On the macrolide ABC transporter ATP-binding protein, the surface this nanobody covers is built from helices, strands and the loops between them. Leucines and aromatic rings make up much of it, interspersed with polar and charged side chains. Nothing here has been tested at the bench: the structures and all effects on binding are a model's predictions.

The target sequence: MIELKGVKKIYQMDHVKVAALRGIDLKIEEGEYVAIMGPSGSGKSTLMHIIGCLDRPTEGLYIFRNTPVHELTEEKLAEIRRDRVGFVFQNFNLLPRITARENVELPMIYKGIKAKERHQRAVELLRKVGLGARVNHKPTELSGGERQRVAIARALANEPDIILADEPTGNLDTKTEEEILKIFDQLWDEGKTIIVVTHDPEVAAHAKRIIHIRDGKIVD

The starting nanobody: ELQLVESGGGLVQAGGSLTVSCAASGRISDYDDVGWSRQAPGKERELVAGIFINGILIEADSVKGRFTISRDNAKNTLYLQMNSLKPEDTAMYYCAAAFGGLFYALFGGVGAYWGQGTQVTVSG

Here is the predicted structure of the unmutated complex.
């Protein structure tokens, strides 16, 4: 499903180049549950952004389901992430002035799904994550755990090939963390491909494969 | 390949107003989302305001009621009218345009076309 060969990411900052990734070789197959672990500054978020088509490599090859992502324009990259990638962020990244249902609908709006269809699917997904009674609530009326459940439902909206989660429980207490991780376990049991970026060994223990990154390189 | 150039930044007294603008090299109406972010020294880039798909208007709580985003498609220009400015509003202001969901990018500065920014400094 995902193949990275010699992937580098170099940022130009004034007169200094910063190598966030210094040669990543990585394969992830369909149906895997993978954790990418590393400390702050290791490059784990940069790697997640490249895998998720939020950014592109400076050098190297990235093949996603036979598509050479490293060669795509911004418009084509956006189509891949719209159709094939579901995101879950530590800070939820929900739009605060629209409802939970409307947040879940957003990826489907970008895909051109008609209003009746996307409304029905958003409600169905919110029920799936235990929020059937809160579809019309705004994020400001929801707990952190409830906001993350909305974010997970949104991630599922376009039936993505992969679910990418960046520190998905980093802002949650231990009990709520366990509830969220159980949802990821259930999604993996259903055949979803899950990639979690985290520094927390307890979160990573839910994955079936753990990849360690430090100073822009995989270390194991 | 869209190029975005911000202008109109400067020094302004607390309580004052300022309009920043963003000129686009192409048709800004071709993009799903447009918006403004800012980055203060030592802080992460944050969403300020956006015009999202279907005309959804979003603004950060920190600027609620004080900033107004607007778009002039004929001039390919995005505007941010900033009122009741506070010293905490001091930052580099960046405009952005994206296909398929600026909301993915606005919280991290990736996945969109960005300008180089215009500095706004609020003294007081």
């Amino acid at each position: 499903m995902i193949e990275l060969k010699g992937v580098k990411k170099i940022y130009q900052m004034d007169h200094v180049k910063v190598a966030a990734l210094r040669g990543i070789d990585l394969k992830i197959e369909e149906g895997e549950y993978v954790a990418i672990m590393g400390p702050s500054g290791s490059g784990k978020s940069t790697l997640m952004h490249i895998i998720g088509c939020l950014d592109r490599p400076t050098e190297g090859l990235y093949i996603f389901r036979n598509t050479p992502v490293h060669e795509l324009t911004e418009e084509k990259l956006a189509e891949i992430r719209r159709d094939r990638v579901g995101f879950v962020f530590q800070n939820f990244n929900l739009l605060p002035r629209i409802t939970a249902r409307e947040n879940v609908e957003l990826p489907m709006i970008y895909k051109g799904i008609k209003a009746k269809e996307r409304h029905q699917r958003a409600v169905e997904l919110l029920r799936k994550v235990g929020l059937g009674a809160r579809v019309n609530h705004k994020p400001t009326e929801l707990s952190g755990g409830e906001r993350q459940r909305v974010a997970i439902a949104r991630a599922l909206a376009n039936e993505p090939d992969i679910i990418l989660a960046d520190e998905p429980t980093g802002n949650l207490d231990t009990k709520t963390e366990e509830e969220i991780l159980k949802i990821f376990d259930q999604l993996w049991d259903e055949g979803k491909t899950i990639i979690v970026v985290t520094h927390d060994p307890e979160v990573a223990a839910h994955a079936k494969r753990i990849i360690h990154i430090r100073d822009g390189k995989i270390v194991d | 390949e869209l190029q975005l150039v911000e202008s109109g930044g400067g020094l302004v007294q607390a309580g004052g107003s300022l309009t920043v603008s963003c000129a686009a090299s192409g048709r800004i109406s071709d993009y799903d989302d447009v918006g403004w972010s800012r980055q203060a020294p030592g802080k992460e880039r944050e969403l300020v305001a956006g015009i999202f798909i279907n005309g959804i208007l979003i603004e950060a709580d920190s600027v609620k009621g004080r900033f107004t985003i607007s778009r002039d498609n004929a001039k390919n220009t995005l505007y941010l009218q900033m009122n009741s400015l506070k010293p905490e509003d001091t930052a580099m202001y960046y405009c952005a345009a994206a296909f398929g969901g600026l909301f993915y990018a606005l919280f991290g500065g990736v996945g969109a076309y960005w300008g180089q920014g215009t500095q706004v400094t609020v003294s007081g």

Residues are numbered sequentially along each chain, not by an antibody scheme. At the outset, the binder's CDR1 loop meets target Y110, and CDR2 lies against target L95, R97, I109 and Y110. The long CDR3 spreads across much of the remaining surface, including target L54, E75 and F89. Each trial makes one replacement in the working design, meaning the best design so far.

## Position 32 in CDR1

What would you expect D32→Y to do to the strength of binding, if anything? The prediction is that it weakens it.

The binder's D32 rests against target Y110. A tyrosine might look like a natural partner for that ring, but the variant has no reliable modelled placement on the target. Its extra bulk may be hard to accommodate, though no new contacts are available to confirm this. D32 stays.

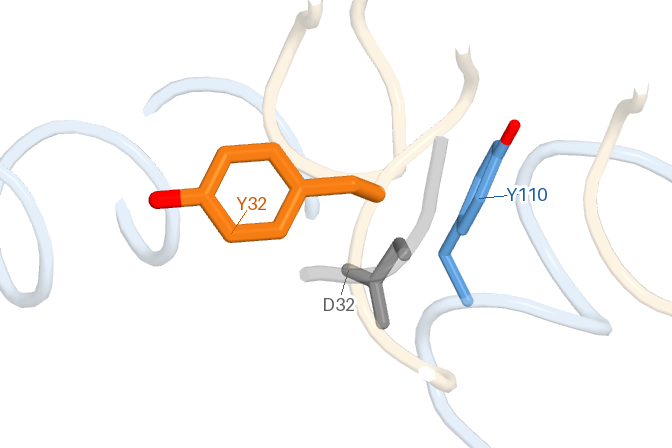
D32→Y beside target Y110, with the old side chain in gray, the new one in orange and the target in blue. Here and below, any dashes link polar atoms that lie close in one sampled model; some don't hold up in repeat predictions, and the text doesn't count them.

## Position 104 in CDR3

Does the Y104→I variant outperform the working design at binding? No, they are predicted to perform alike.

The binder's Y104 sits against a hydrophobic patch made of target L54, F87 and F89. Isoleucine only grazes L54, and the binder's V110 also loses touch with target H49. That so much contact can go at no clear cost suggests the aromatic ring is not essential. With nothing gained, the working design keeps Y104.

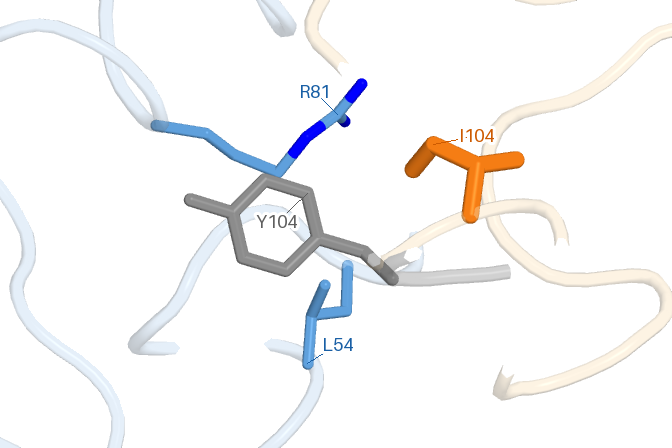
Y104→I near target L54 and R81, with the old binder laid onto the new pose.

## Position 101 in CDR3

Which direction does binding move with G101→V? Nowhere; the prediction stays flat.

The binder's G101 only brushes target Y110, whereas valine reaches target R81. Elsewhere, binder F103 picks up target N93 while binder V110 lets go of target H49. The gains and the loss may simply cancel, and the replacement is not carried forward.

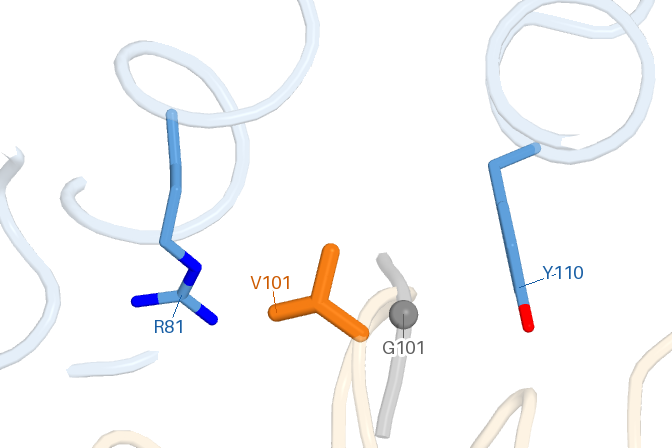
G101→V with target R81 and Y110.

## Position 53 in CDR2

How would you expect I53→N to affect binding, if at all? It probably weakens it, according to the model.

The binder's I53 nestles against target I109 and Y110, an aliphatic and an aromatic side chain on a helix. Asparagine is similar in size, but its amide wants hydrogen-bond partners, and this variant finds no convincing position on the target. The likely lesson is that this spot prefers a nonpolar neighbour. I53 stays.

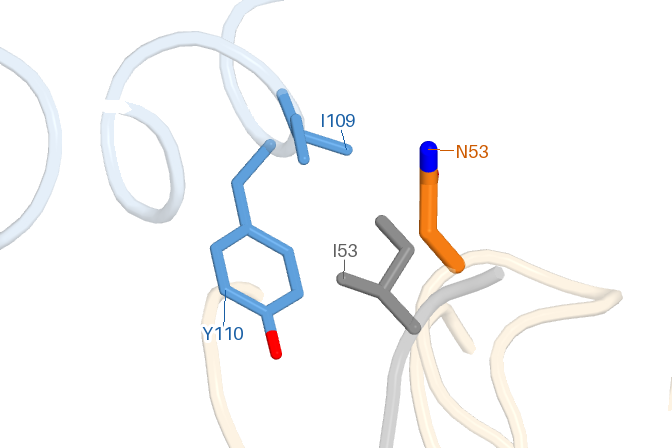
I53→N next to target I109 and Y110.

## Lysine at position 104

Does Y104→K bind better than the working design? No, it is predicted to underperform.

Where the binder's tyrosine lies against target L54, F87 and F89, lysine leaves the whole complex uncertain. Since isoleucine is tolerated here, losing the ring is unlikely to be the whole explanation. More plausibly, a charged group pays too much to shed its water beside these oily residues. Y104 is retained.

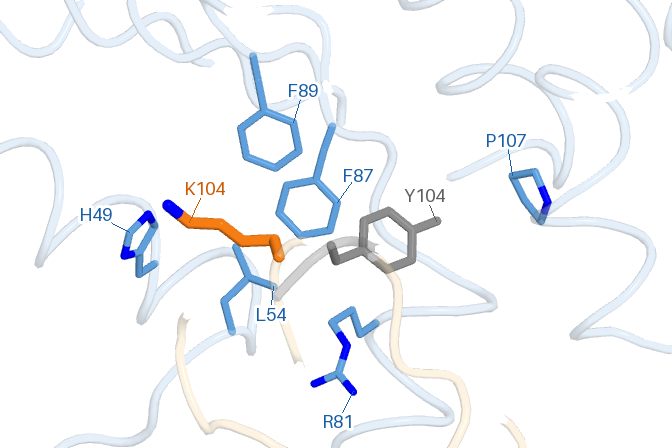
Y104→K among target H49, L54, R81, F87, F89 and P107.

## Glutamate at position 53

Which way does binding go with I53→E? Downward in the prediction, and by a long way.

The binder again gives up the isoleucine that meets target I109 and Y110, and again no dependable structure emerges. The results at this position fit one reading: a neutral polar group suits the hydrophobic surface poorly, and a charge, which is harder still to bury, suits it even less. The working design keeps I53.

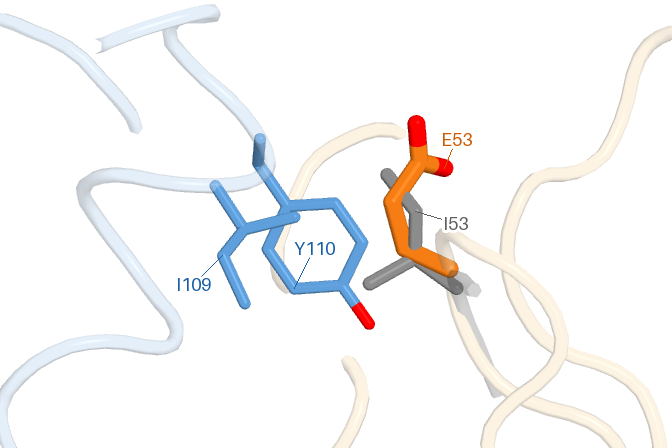
I53→E next to target I109 and Y110.

## Position 102 in CDR3

What do you think L102→G does to binding, if anything? It is predicted to strengthen it.

The binder's L102 makes only glancing contact with target Y110, and glycine does no more than skim target R81. The backbone hydrogen bond from binder F99 to R81 even disappears, so the contacts do not explain the gain. Perhaps glycine lets the loop adopt a more comfortable shape. G102 enters the working design.

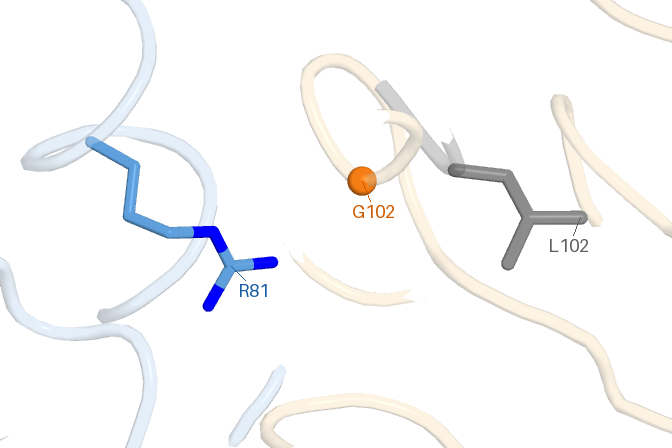
L102→G near target R81.

## Position 107 in CDR3

Does the F107→R variant beat the working design? No, its predicted binding is far worse.

In the working design, the binder's F107 lies across target loop residues N93 and L95. Arginine swaps a rigid, nonpolar ring for a flexible, charged chain, and the model can no longer place the binder with confidence. The ring's fit against this loop appears to matter a great deal, and F107 stays.

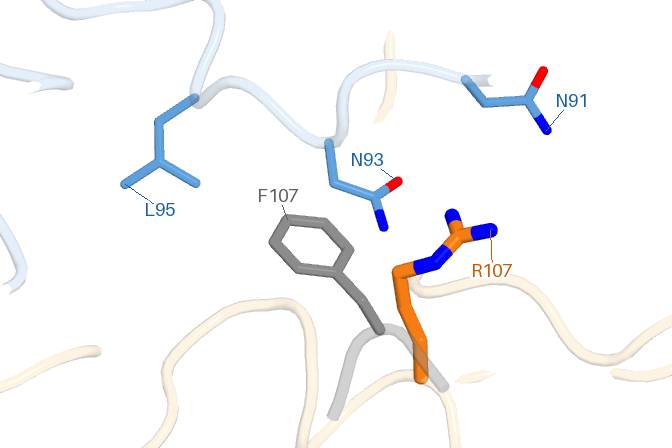
F107→R with target N91, N93 and L95, the variant laid onto the earlier design's pose.

## Position 33 in CDR1

In which direction does D33→I push binding? Downward, the model predicts.

The binder's D33 both touches target Y110 and hydrogen-bonds to it. Isoleucine cannot make that bond and holds no consistent contact, and the binder shifts on the target. Binder D30 now meets target E74, while binder D32 reaches target A78 and forms a salt bridge with target R81.

The price appears in CDR2, where binder F52 and I58 leave target L95 and binder I53 leaves target I109. This suggests that D33 helps hold the nanobody in register. It is kept.

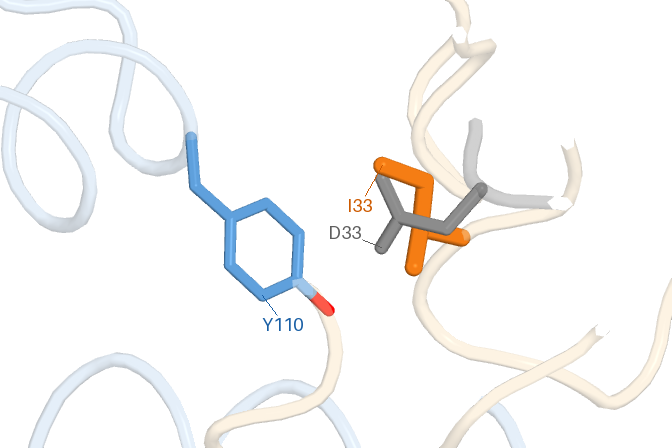
D33→I beside target Y110.

## Position 108 in CDR3

What effect, if any, would you expect from G108→E? Probably stronger binding, by the model's reckoning.

The binder's G108 has no lasting contact with the target. Glutamate reaches out to hydrogen-bond with target H49 and N93, and it leans on target F89. It also comes close to the like charge of target D166, but the new interactions seem to outweigh any repulsion, perhaps because the carboxylate has polar partners waiting for it. E108 joins G102 in the working design.

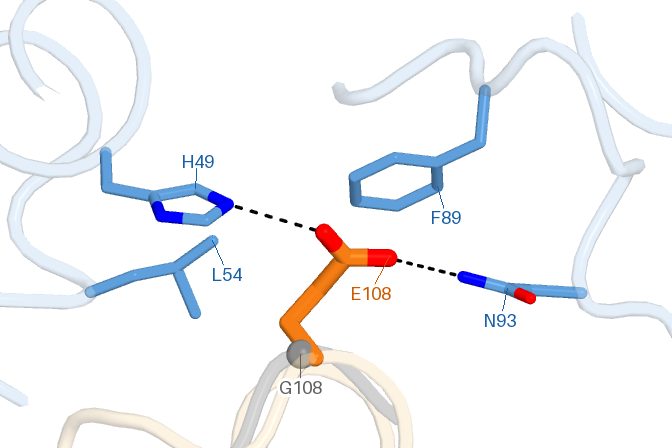
G108→E among target H49, L54, F89 and N93.

## Position 99 in CDR3

Does F99→L improve on the working design? No, their computed binding is about the same.

The binder's F99 rests on target E74 and E75. Leucine keeps the E75 contact, loses E74 and restores the backbone hydrogen bond to target R81. The exchange looks roughly even, suggesting that this helical surface does not insist on a ring. F99 remains.

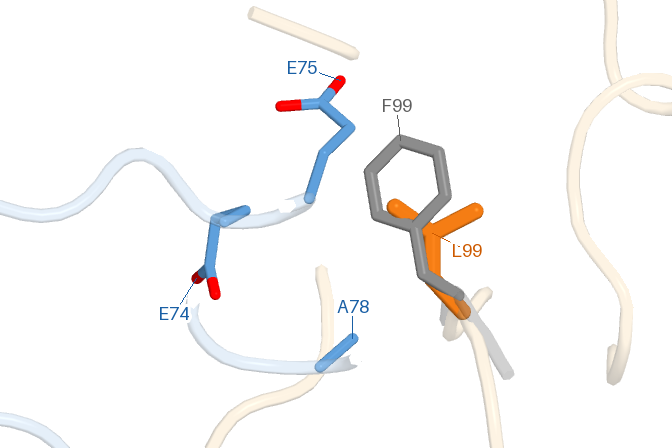
F99→L against target E74, E75 and A78.

## Position 58 in CDR2

Where does binding head with I58→Y? Upward, in the prediction.

The binder's I58 touches target L95. Tyrosine preserves that contact and extends to the neighbouring P96. Aromatic rings often sit well against proline, so broader coverage of this target loop is a reasonable explanation. Y58 is carried forward with G102 and E108.

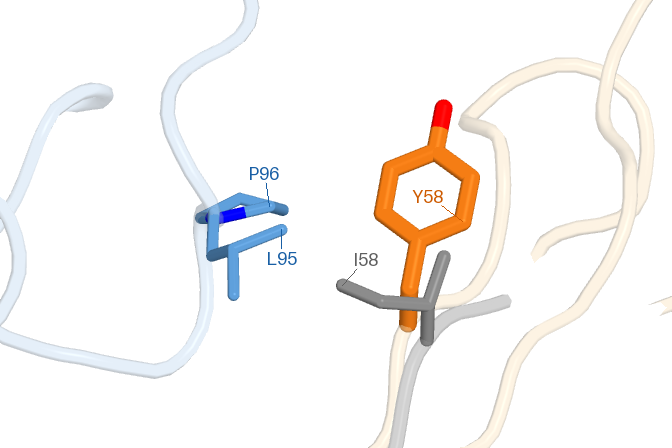
I58→Y beside target L95 and P96.

## Position 103 in CDR3

What would you expect F103→Y to change about binding strength? Probably nothing, the model indicates.

The binder's F103 fits against target L106, Y110 and R154. Tyrosine keeps these neighbours and adds a hydrogen bond to R154. A new hydrogen bond need not be a net gain, and here it may only repay the hydroxyl for leaving water. The working design keeps F103.

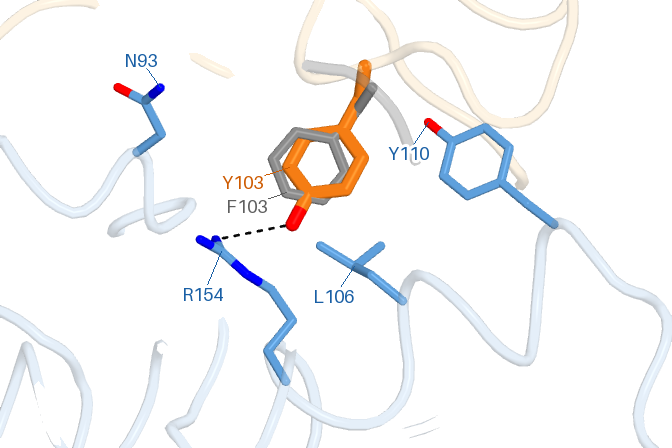
F103→Y among target N93, L106, Y110 and R154.

## Position 52 in CDR2

Does the F52→L variant outperform the working design? No, the two are predicted to bind similarly.

Phenylalanine and leucine at this binder position both lie against target L95, so either nonpolar side chain seems adequate. The variant also gains a backbone hydrogen bond from binder G101 to target R81, with no evident benefit. F52 stays.

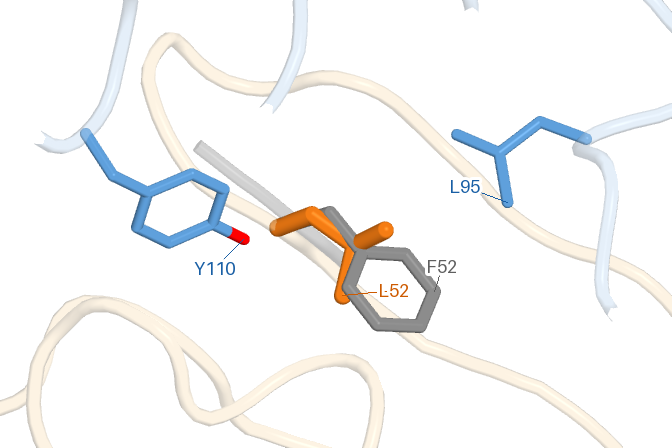
F52→L with target L95 and Y110.

## What this target wants

The best design of the series carries L102→G, G108→E and I58→Y. It is predicted to bind far better than the start, and its interface is modelled with confidence.

Its sequence: ELQLVESGGGLVQAGGSLTVSCAASGRISDYDDVGWSRQAPGKERELVAGIFINGILYEADSVKGRFTISRDNAKNTLYLQMNSLKPEDTAMYYCAAAFGGGFYALFEGVGAYWGQGTQVTVSG

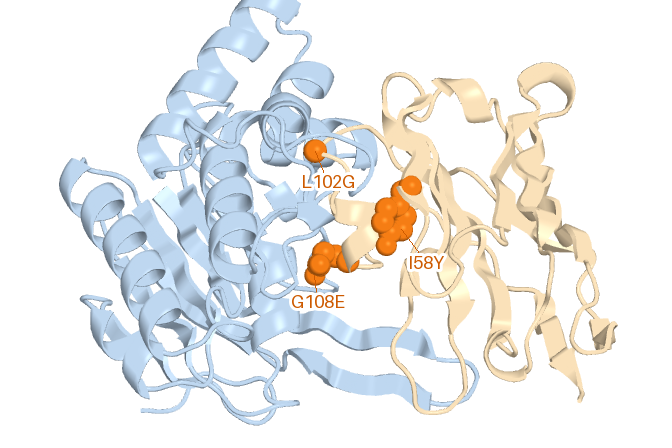
The whole final complex, with the target in pale blue, the binder in pale orange and the side chains that differ from the start as orange spheres.

The predictions favor a binder that covers the target's hydrophobic patches with nonpolar side chains. Binder I53 suits target I109 and Y110, while rings at binder positions 58 and 107 suit the loop around target L95. Polar groups are favored where they have specific partners: binder D33 with target Y110, and binder E108 with target H49 and N93. In the binder, glycine is preferred to leucine at 102, and aspartate to tyrosine at 32.

Other binder positions leave more room, with leucine at 52 or 99, valine at 101, tyrosine at 103 and isoleucine at 104 each making little predicted difference. The choices to avoid, on these predictions, are a polar or charged residue at 53, a positive charge at 104 or 107, and a nonpolar stand-in for the hydrogen-bonding aspartate at 33.